Engineer: The target is a CENP-V/GFA domain-containing protein from Vibrionaceae.

Target sequence: MPKQAAKQDTEPYYGQCQCGAVKFCITPPTSFCSHCHCYYCQQSHGAAFVTWVGSYEDKVDIQVSTNAKVQWYQSSEFSQRGFCSNCGSRMFFKSSMCLGELHVARALIAGDIDRQPEQHDFYDQNPKWSIAKDHLPAVMTTDEALARYKQIPNGK

Starting minibinder: VSDEKIPLSVEQYERALEFNAERIRARHGDPEERRRRFRFALRALERYYALEPPSDRERARRLYARFRREHGR

Predicted complex (target, then binder):
Amino acid sequence: MPKQAAKQDTEPYYGQCQCGAVKFCITPPTSFCSHCHCYYCQQSHGAAFVTWVGSYEDKVDIQVSTNAKVQWYQSSEFSQRGFCSNCGSRMFFKSSMCLGELHVARALIAGDIDRQPEQHDFYDQNPKWSIAKDHLPAVMTTDEALARYKQIPNGK
Amino acid sequence: VSDEKIPLSVEQYERALEFNAERIRARHGDPEERRRRFRFALRALERYYALEPPSDRERARRLYARFRREHGR
């Protein structure tokens, strides 16, 4: 029998923070999925890296309990990280360098989605005690920094 | 998100517009989708960010108008 489109290619994706006070729904398609190893992702999540799913504000519907909110921390001059005010789950990323986009932590999305992780970003910043063993491309800060310093407001 | 807007200098504003134009062109081949994404990018800029200092607002308006003519229409 010929294959039909899988539900993860057309059906919404659902997720939430740990406590459930912040719930979200993502309308496919997603834009990207990658592992970010930068220091800010490590610090904000207490983890060796964060797997991000790229989407847009108009495709991500966020519903919040009356006694909670998505709280935003300005992590740099151009970026903000969203978390549940009740349980602290680090959930979202947005930036003036990707206006209109909303990036969602993959670990919070239930089930399968329309893509797998595609690459490692900022892999030169990866901690020595956590080594990726997959065959995904590893993008280094140095290569990106040479191109980006002229485009990102000294992205530090 | 609170009602509080994040301050941007005119230099940050210009770089954001230029970088977003490049990013949107790189990610979308369809001209209609590119224009849609440019309009949403401009809306996000207005919604979340404020130009500081106020004395640079005329420069920012000229940059915005150019960006809109070139990409958003």

Analyst: All structures and binding effects here are computed, and only experiments could confirm them.

Engineer: What does R15L do in the binder's first helix?

Analyst: Predicted affinity is much lower. Arg15 rests against the target's Gln151, while the leucine variant has no reliable pose. The site may need arginine's reach or polar tip.

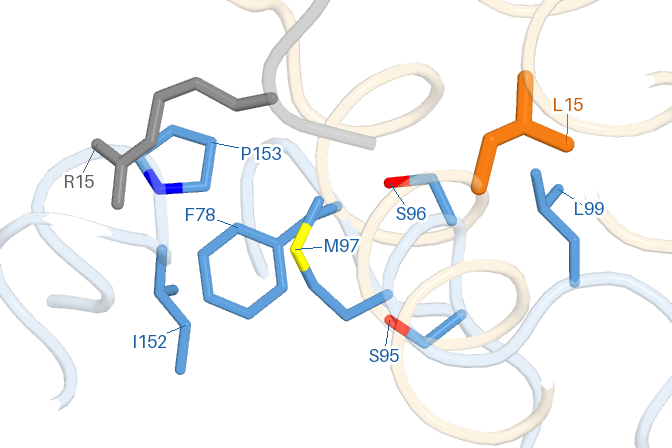
R15L overlaid on the template's pose near the target's Ser96, Met97 and Ile152, with the old side chain gray, the new one orange and target residues blue. Dashes in these pictures mark polar contacts in a single prediction; only those that persist from model to model count as bonds in the text.

Engineer: And H28F, in the loop after that helix?

Analyst: It is a much poorer predicted binder. His28 hydrogen-bonds to the target's Tyr56, which phenylalanine only grazes, and the binder's Arg36 loses its salt bridge to the target's Asp58. A ring without polar atoms seems insufficient here.

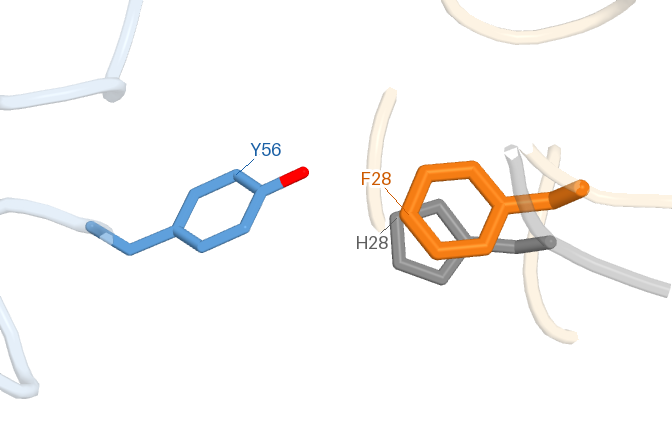
H28F beside the target's Tyr56.

Engineer: How does R37N fare in the second helix?

Analyst: Predicted affinity falls sharply. Arg37 lies against the target's Tyr56 and pairs with Asp58, despite the like charge of Lys59 nearby. Short, neutral asparagine probably replaces neither interaction, and the binder has no dependable placement.

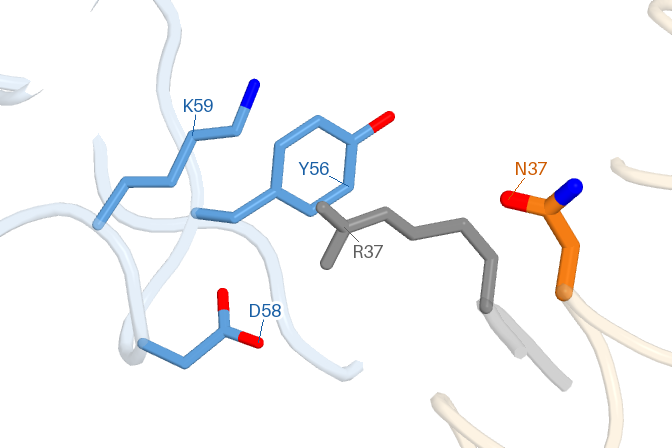
R37N with the target's Tyr56, Asp58 and Lys59.

Engineer: What about A41Y, one turn along?

Analyst: That makes a poorer predicted binder. Tyrosine touches the target's Leu99 as alanine does, but the pose shifts, and the binder's Ile6 and Gln12 lose their contacts. The larger ring apparently fits only if the binder moves.

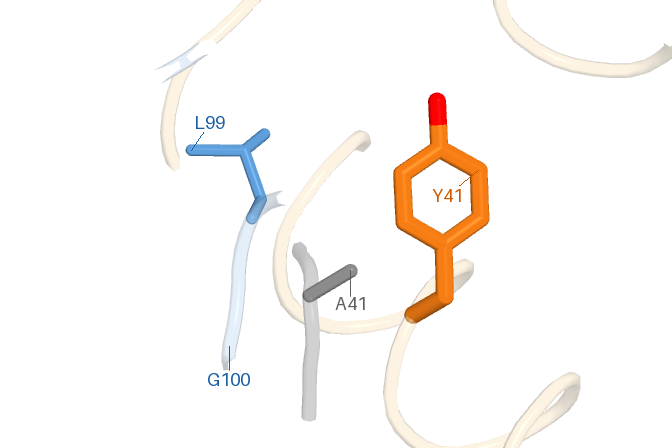
A41Y near the target's Leu99 and Gly100.

Engineer: Back in the first helix, what happens with A16W?

Analyst: Predicted affinity is far lower. Ala16 sits against Ser96 in a target loop, and with tryptophan no credible pose emerges. There is probably too little room for such a large ring.

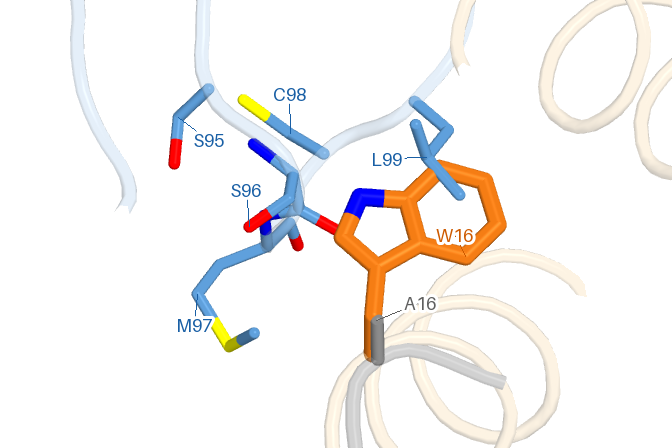
A16W overlaid on the template's pose beside the target's Ser96, Met97 and Leu99.

Engineer: And Q12E, in the same helix?

Analyst: It is a better predicted binder and becomes the template. Glutamine's hydrogen bond to the target's Glu77 gives way to two neighboring negative charges, which would normally be unfavorable. The binder's Ser2 newly touches the target's Trp72, but the contacts don't clearly explain the gain.

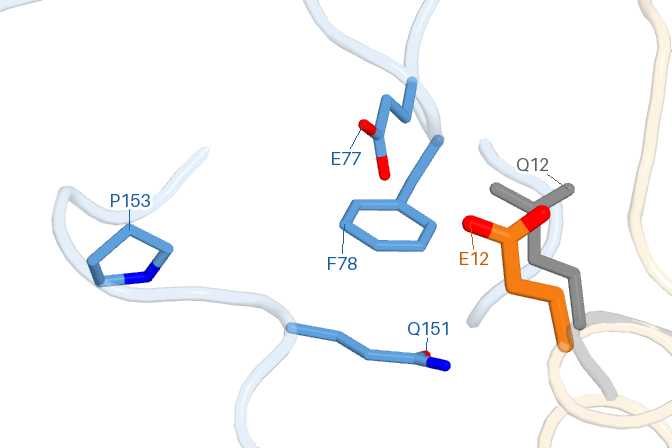
Q12E near the target's Glu77 and Phe78.

Engineer: With Glu12 in place, what does L45W do in the second helix?

Analyst: Predicted affinity drops steeply. Leu45 makes a hydrophobic contact with the target's Leu99, whereas the tryptophan variant cannot be placed with confidence. Tryptophan is also hydrophobic, so size or shape is the likely problem.

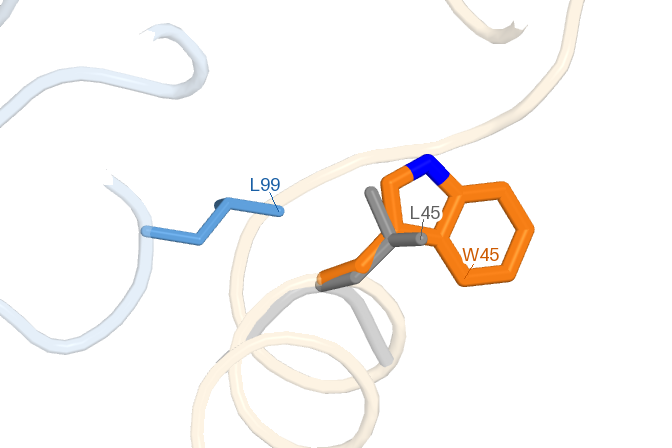
L45W beside the target's Leu99.

Engineer: What about R37L?

Analyst: This variant is a poorer predicted binder. Leucine keeps the contact with the target's Tyr56 but cannot pair with Asp58. The binder also loses His28's hydrogen bond and Arg36's salt bridge. The retained packing may be why leucine costs less than asparagine did on the earlier template.

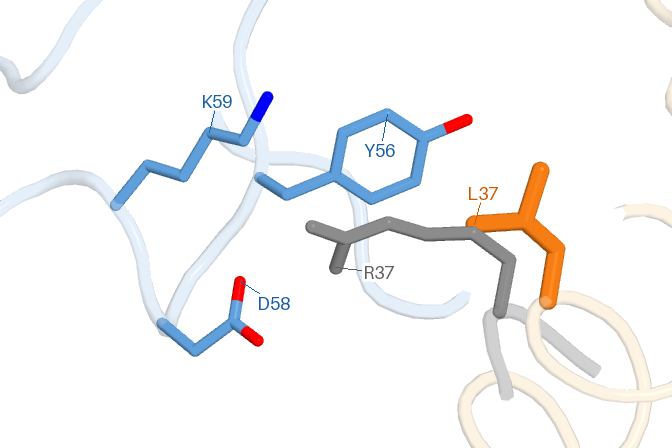
R37L with the target's Tyr56, Asp58 and Lys59.

Engineer: And P31S, at the start of the second helix?

Analyst: Predicted affinity is much lower. Neither residue makes steady contact with the target, and the small rearrangements elsewhere don't account for the loss. Proline's rigidity may help set the start of the helix.

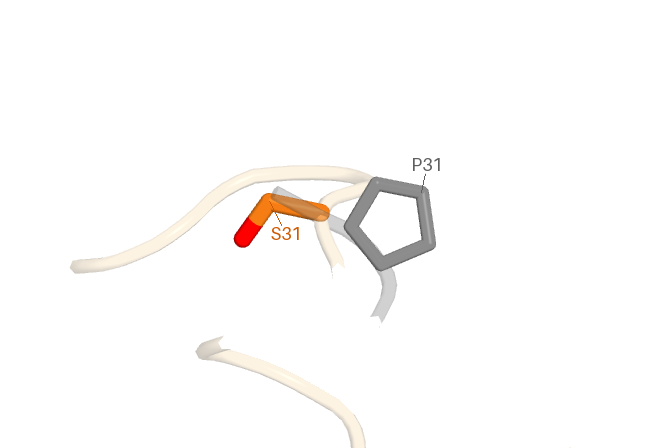
P31S, with no target residue close enough to draw.

Engineer: How do E12P, E22W and R37L do together?

Analyst: They make a far poorer predicted binder, with no trustworthy pose. In the template, Glu12 lies near the target's Glu77, Glu22 brushes Arg148, and Arg37 engages Tyr56 and Asp58. R37L is already unfavorable alone, and proline may disturb the first helix, but their shares can't be separated.

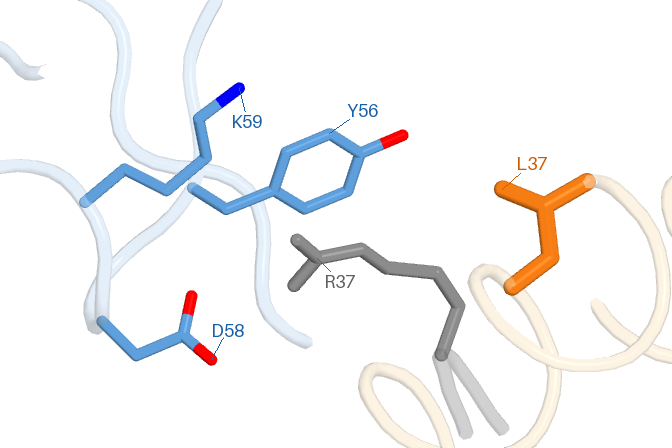
The R37L substitution of this variant, with the target's Tyr56, Asp58 and Lys59.

Engineer: What does Y49F do, in the strand after the second helix?

Analyst: It lowers predicted affinity greatly. Both rings sit against the target's Ser96 and Leu99, but only tyrosine hydrogen-bonds to the Ser96 backbone. Since the packing survives, the hydroxyl looks like the important part.

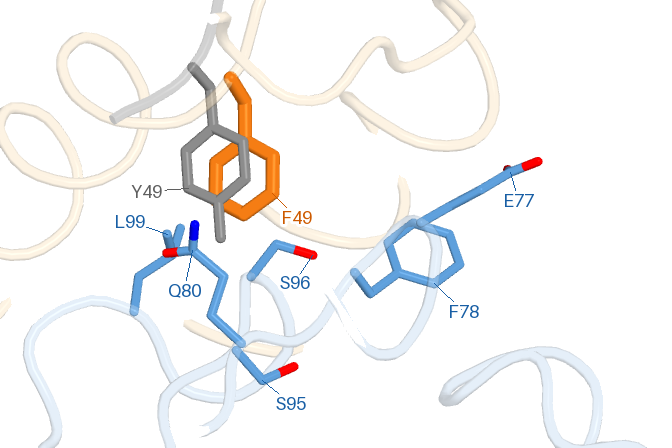
Y49F near the target's Phe78, Ser96 and Leu99.

Engineer: And N20F, in the first helix?

Analyst: The result is a much poorer predicted binder. Asn20 touches the target's Leu99 and hydrogen-bonds to the backbone of Ser96 and Leu99. Phenylalanine is bulkier and cannot make those bonds, which may be why no convincing pose remains.

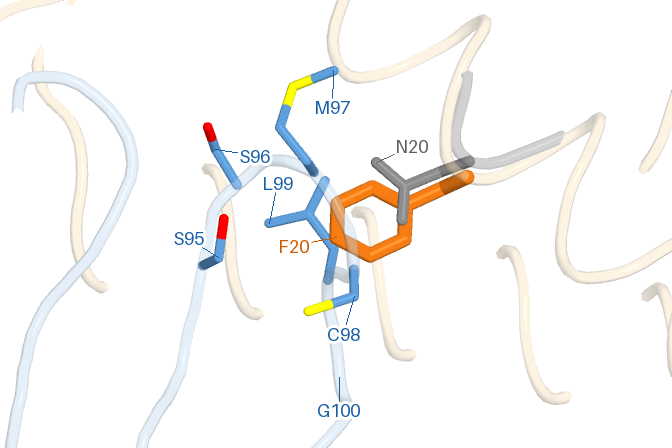
N20F overlaid on the template's pose beside the target's loop from Ser96 to Gly100.

Engineer: What about L8M, F19I and R36Q combined?

Analyst: Predicted affinity is essentially unchanged, so the template stays. In the first strand, Met8 just reaches the target's Ser96, where leucine has no steady contact. Ile19 keeps phenylalanine's contact with Met97 and trades Tyr149 for Arg148, while Gln36 gives up the salt bridge to Asp58. That bridge may be dispensable, though the effects could offset each other.

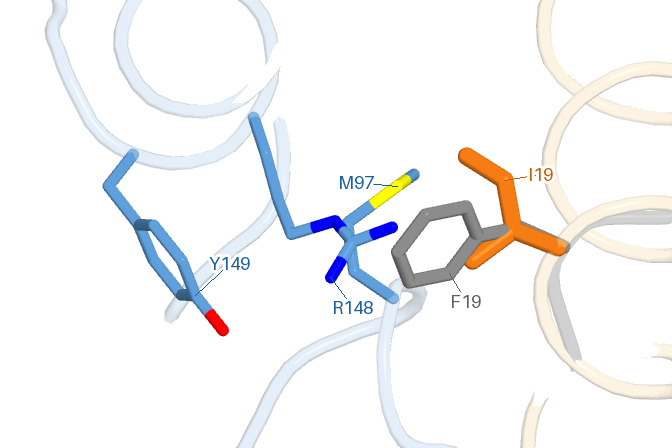
The F19I substitution of this variant, with the target's Met97, Arg148 and Tyr149.

Engineer: How does Y48F fare, late in the second helix?

Analyst: Predicted affinity is far lower. Phenylalanine still lies against the target's Glu57 but loses tyrosine's hydrogen bond to it. A wholly nonpolar side chain seems ill suited to this charged patch.

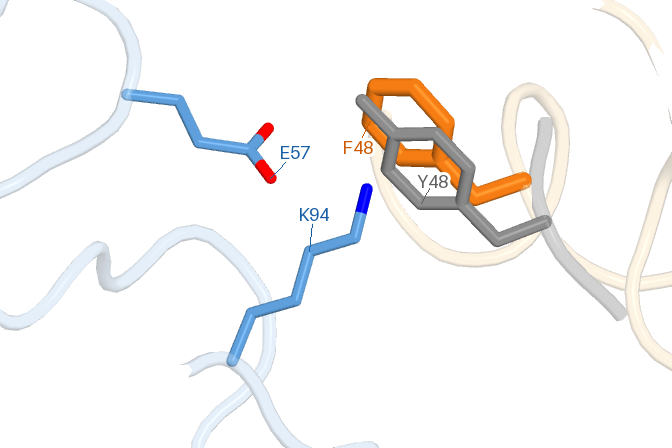
Y48F with the target's Glu57 and Lys94.

Engineer: And P53E, in a loop further along?

Analyst: Predicted affinity is higher, and Glu53 joins the template. Neither residue steadily touches the target. Elsewhere, the binder's Val1 meets the target's Gln71 and Glu12 meets Phe78, while Ser2 leaves Trp72. Any effect is probably indirect, perhaps through loop shape or overall charge.

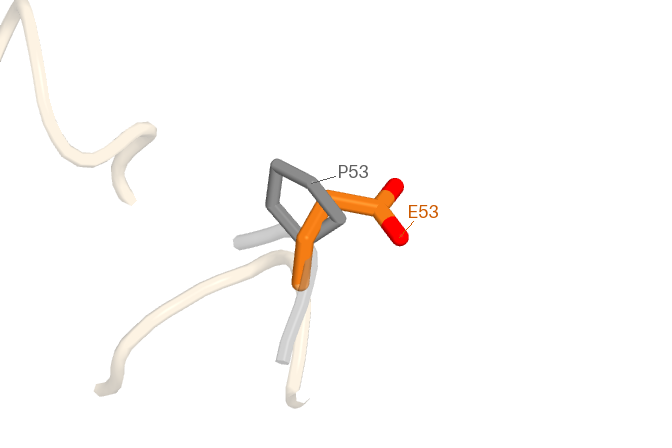
P53E, with no target residue within drawing range.

Engineer: What happens with A26R, Y48D and A65E together?

Analyst: This is a better predicted binder, and all three carry forward. Positions 26 and 65, in the first and third helices, have no steady target contact before or after. Asp48 replaces tyrosine's hydrogen bond and packing with a salt bridge to the target's Lys94, although it sits near the like-charged Glu57. The binder's Arg27 also gains contact with the target's Phe32. The new bridge is a plausible contributor, but no substitution is isolated.

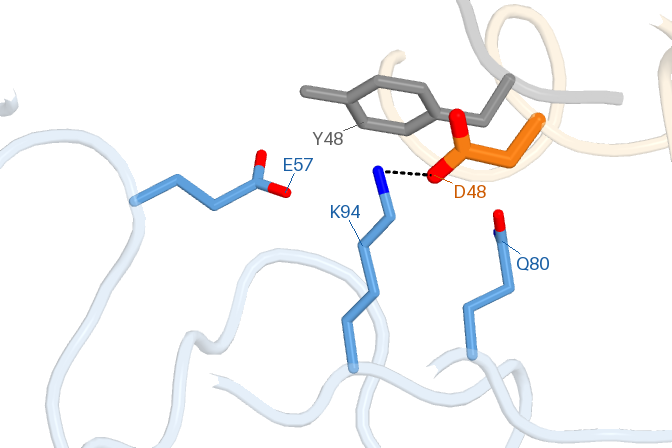
The Y48D substitution of this variant, with the target's Glu57, Gln80 and Lys94.

Engineer: And E18Q, N20E and R37K as a set?

Analyst: Predicted affinity falls a long way, and the pose becomes uncertain. Glu18 has no steady target contact in the template. Glu20 lacks asparagine's side-chain hydrogen-bond donor for the target's backbone, and Lys37 keeps the charge but lacks arginine's flat tip. Either could matter, but this variant can't tell them apart.

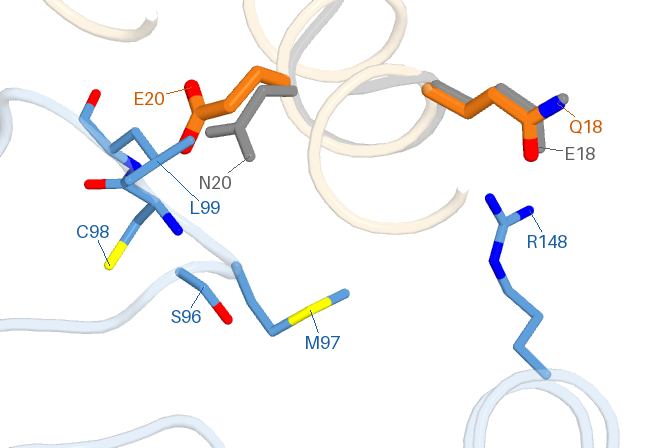
N20E and E18Q overlaid on the template's pose near the target's Ser96, Leu99 and Arg148.

Engineer: What does A44K do in the second helix?

Analyst: It gives a much poorer predicted binder. Lysine keeps alanine's contact with the target's Leu99 and adds a salt bridge to Glu57, but the binder's Arg47 loses its own bridge to Glu57. Lysine may merely take over that partner while crowding a tight site.

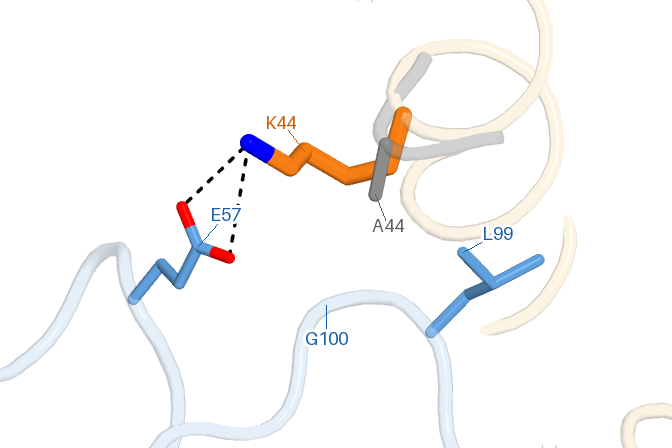
A44K with the target's Glu57, Leu99 and Gly100.

Engineer: Which design comes out best overall?

Analyst: The template carrying Q12E, A26R, Y48D, P53E and A65E. It is a much better predicted binder than the starting design, with a confidently modelled interface.

Final sequence: VSDEKIPLSVEEYERALEFNAERIRRRHGDPEERRRRFRFALRALERDYALEEPSDRERARRLYERFRREHGR

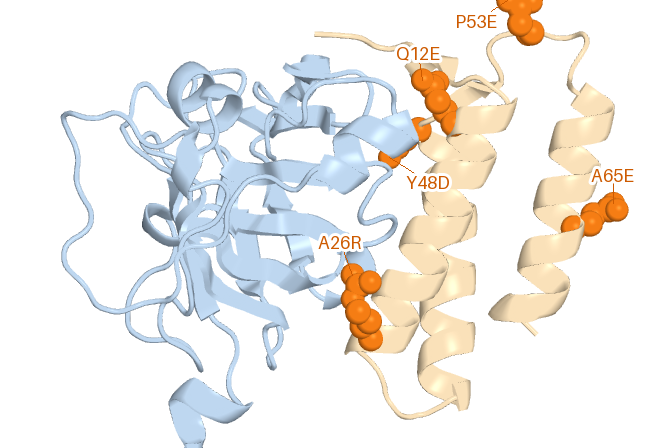
The final complex, with the target pale blue, the binder pale orange and side chains that differ from the start as orange spheres.

Engineer: So what does this target want from a binder?

Analyst: The predictions favor a close fit around the target's loop from Ser96 to Leu99. The binder's Asn20 and Tyr49 supply hydrogen bonds to its backbone, while small Ala16, Ala41 and Ala44, along with Leu45, fit against it. Position 19 covers the target's Met97 with a hydrophobic side chain.

Around that center, they favor polar residues on the binder: Arg15 toward the target's Arg148, His28 bonding to Tyr56, and Arg37 spanning Tyr56 and Asp58. Position 48, facing the target's Glu57 and Lys94, suits tyrosine or, with its accompanying substitutions, aspartate. Glu12, Pro31 and Glu53 are also favored, for reasons the contacts leave open.

The predictions argue against enlarging binder positions 16, 41, 44 and 45, and against replacing the hydrogen-bonding side chains at 20, 28, 48 and 49 with phenylalanine.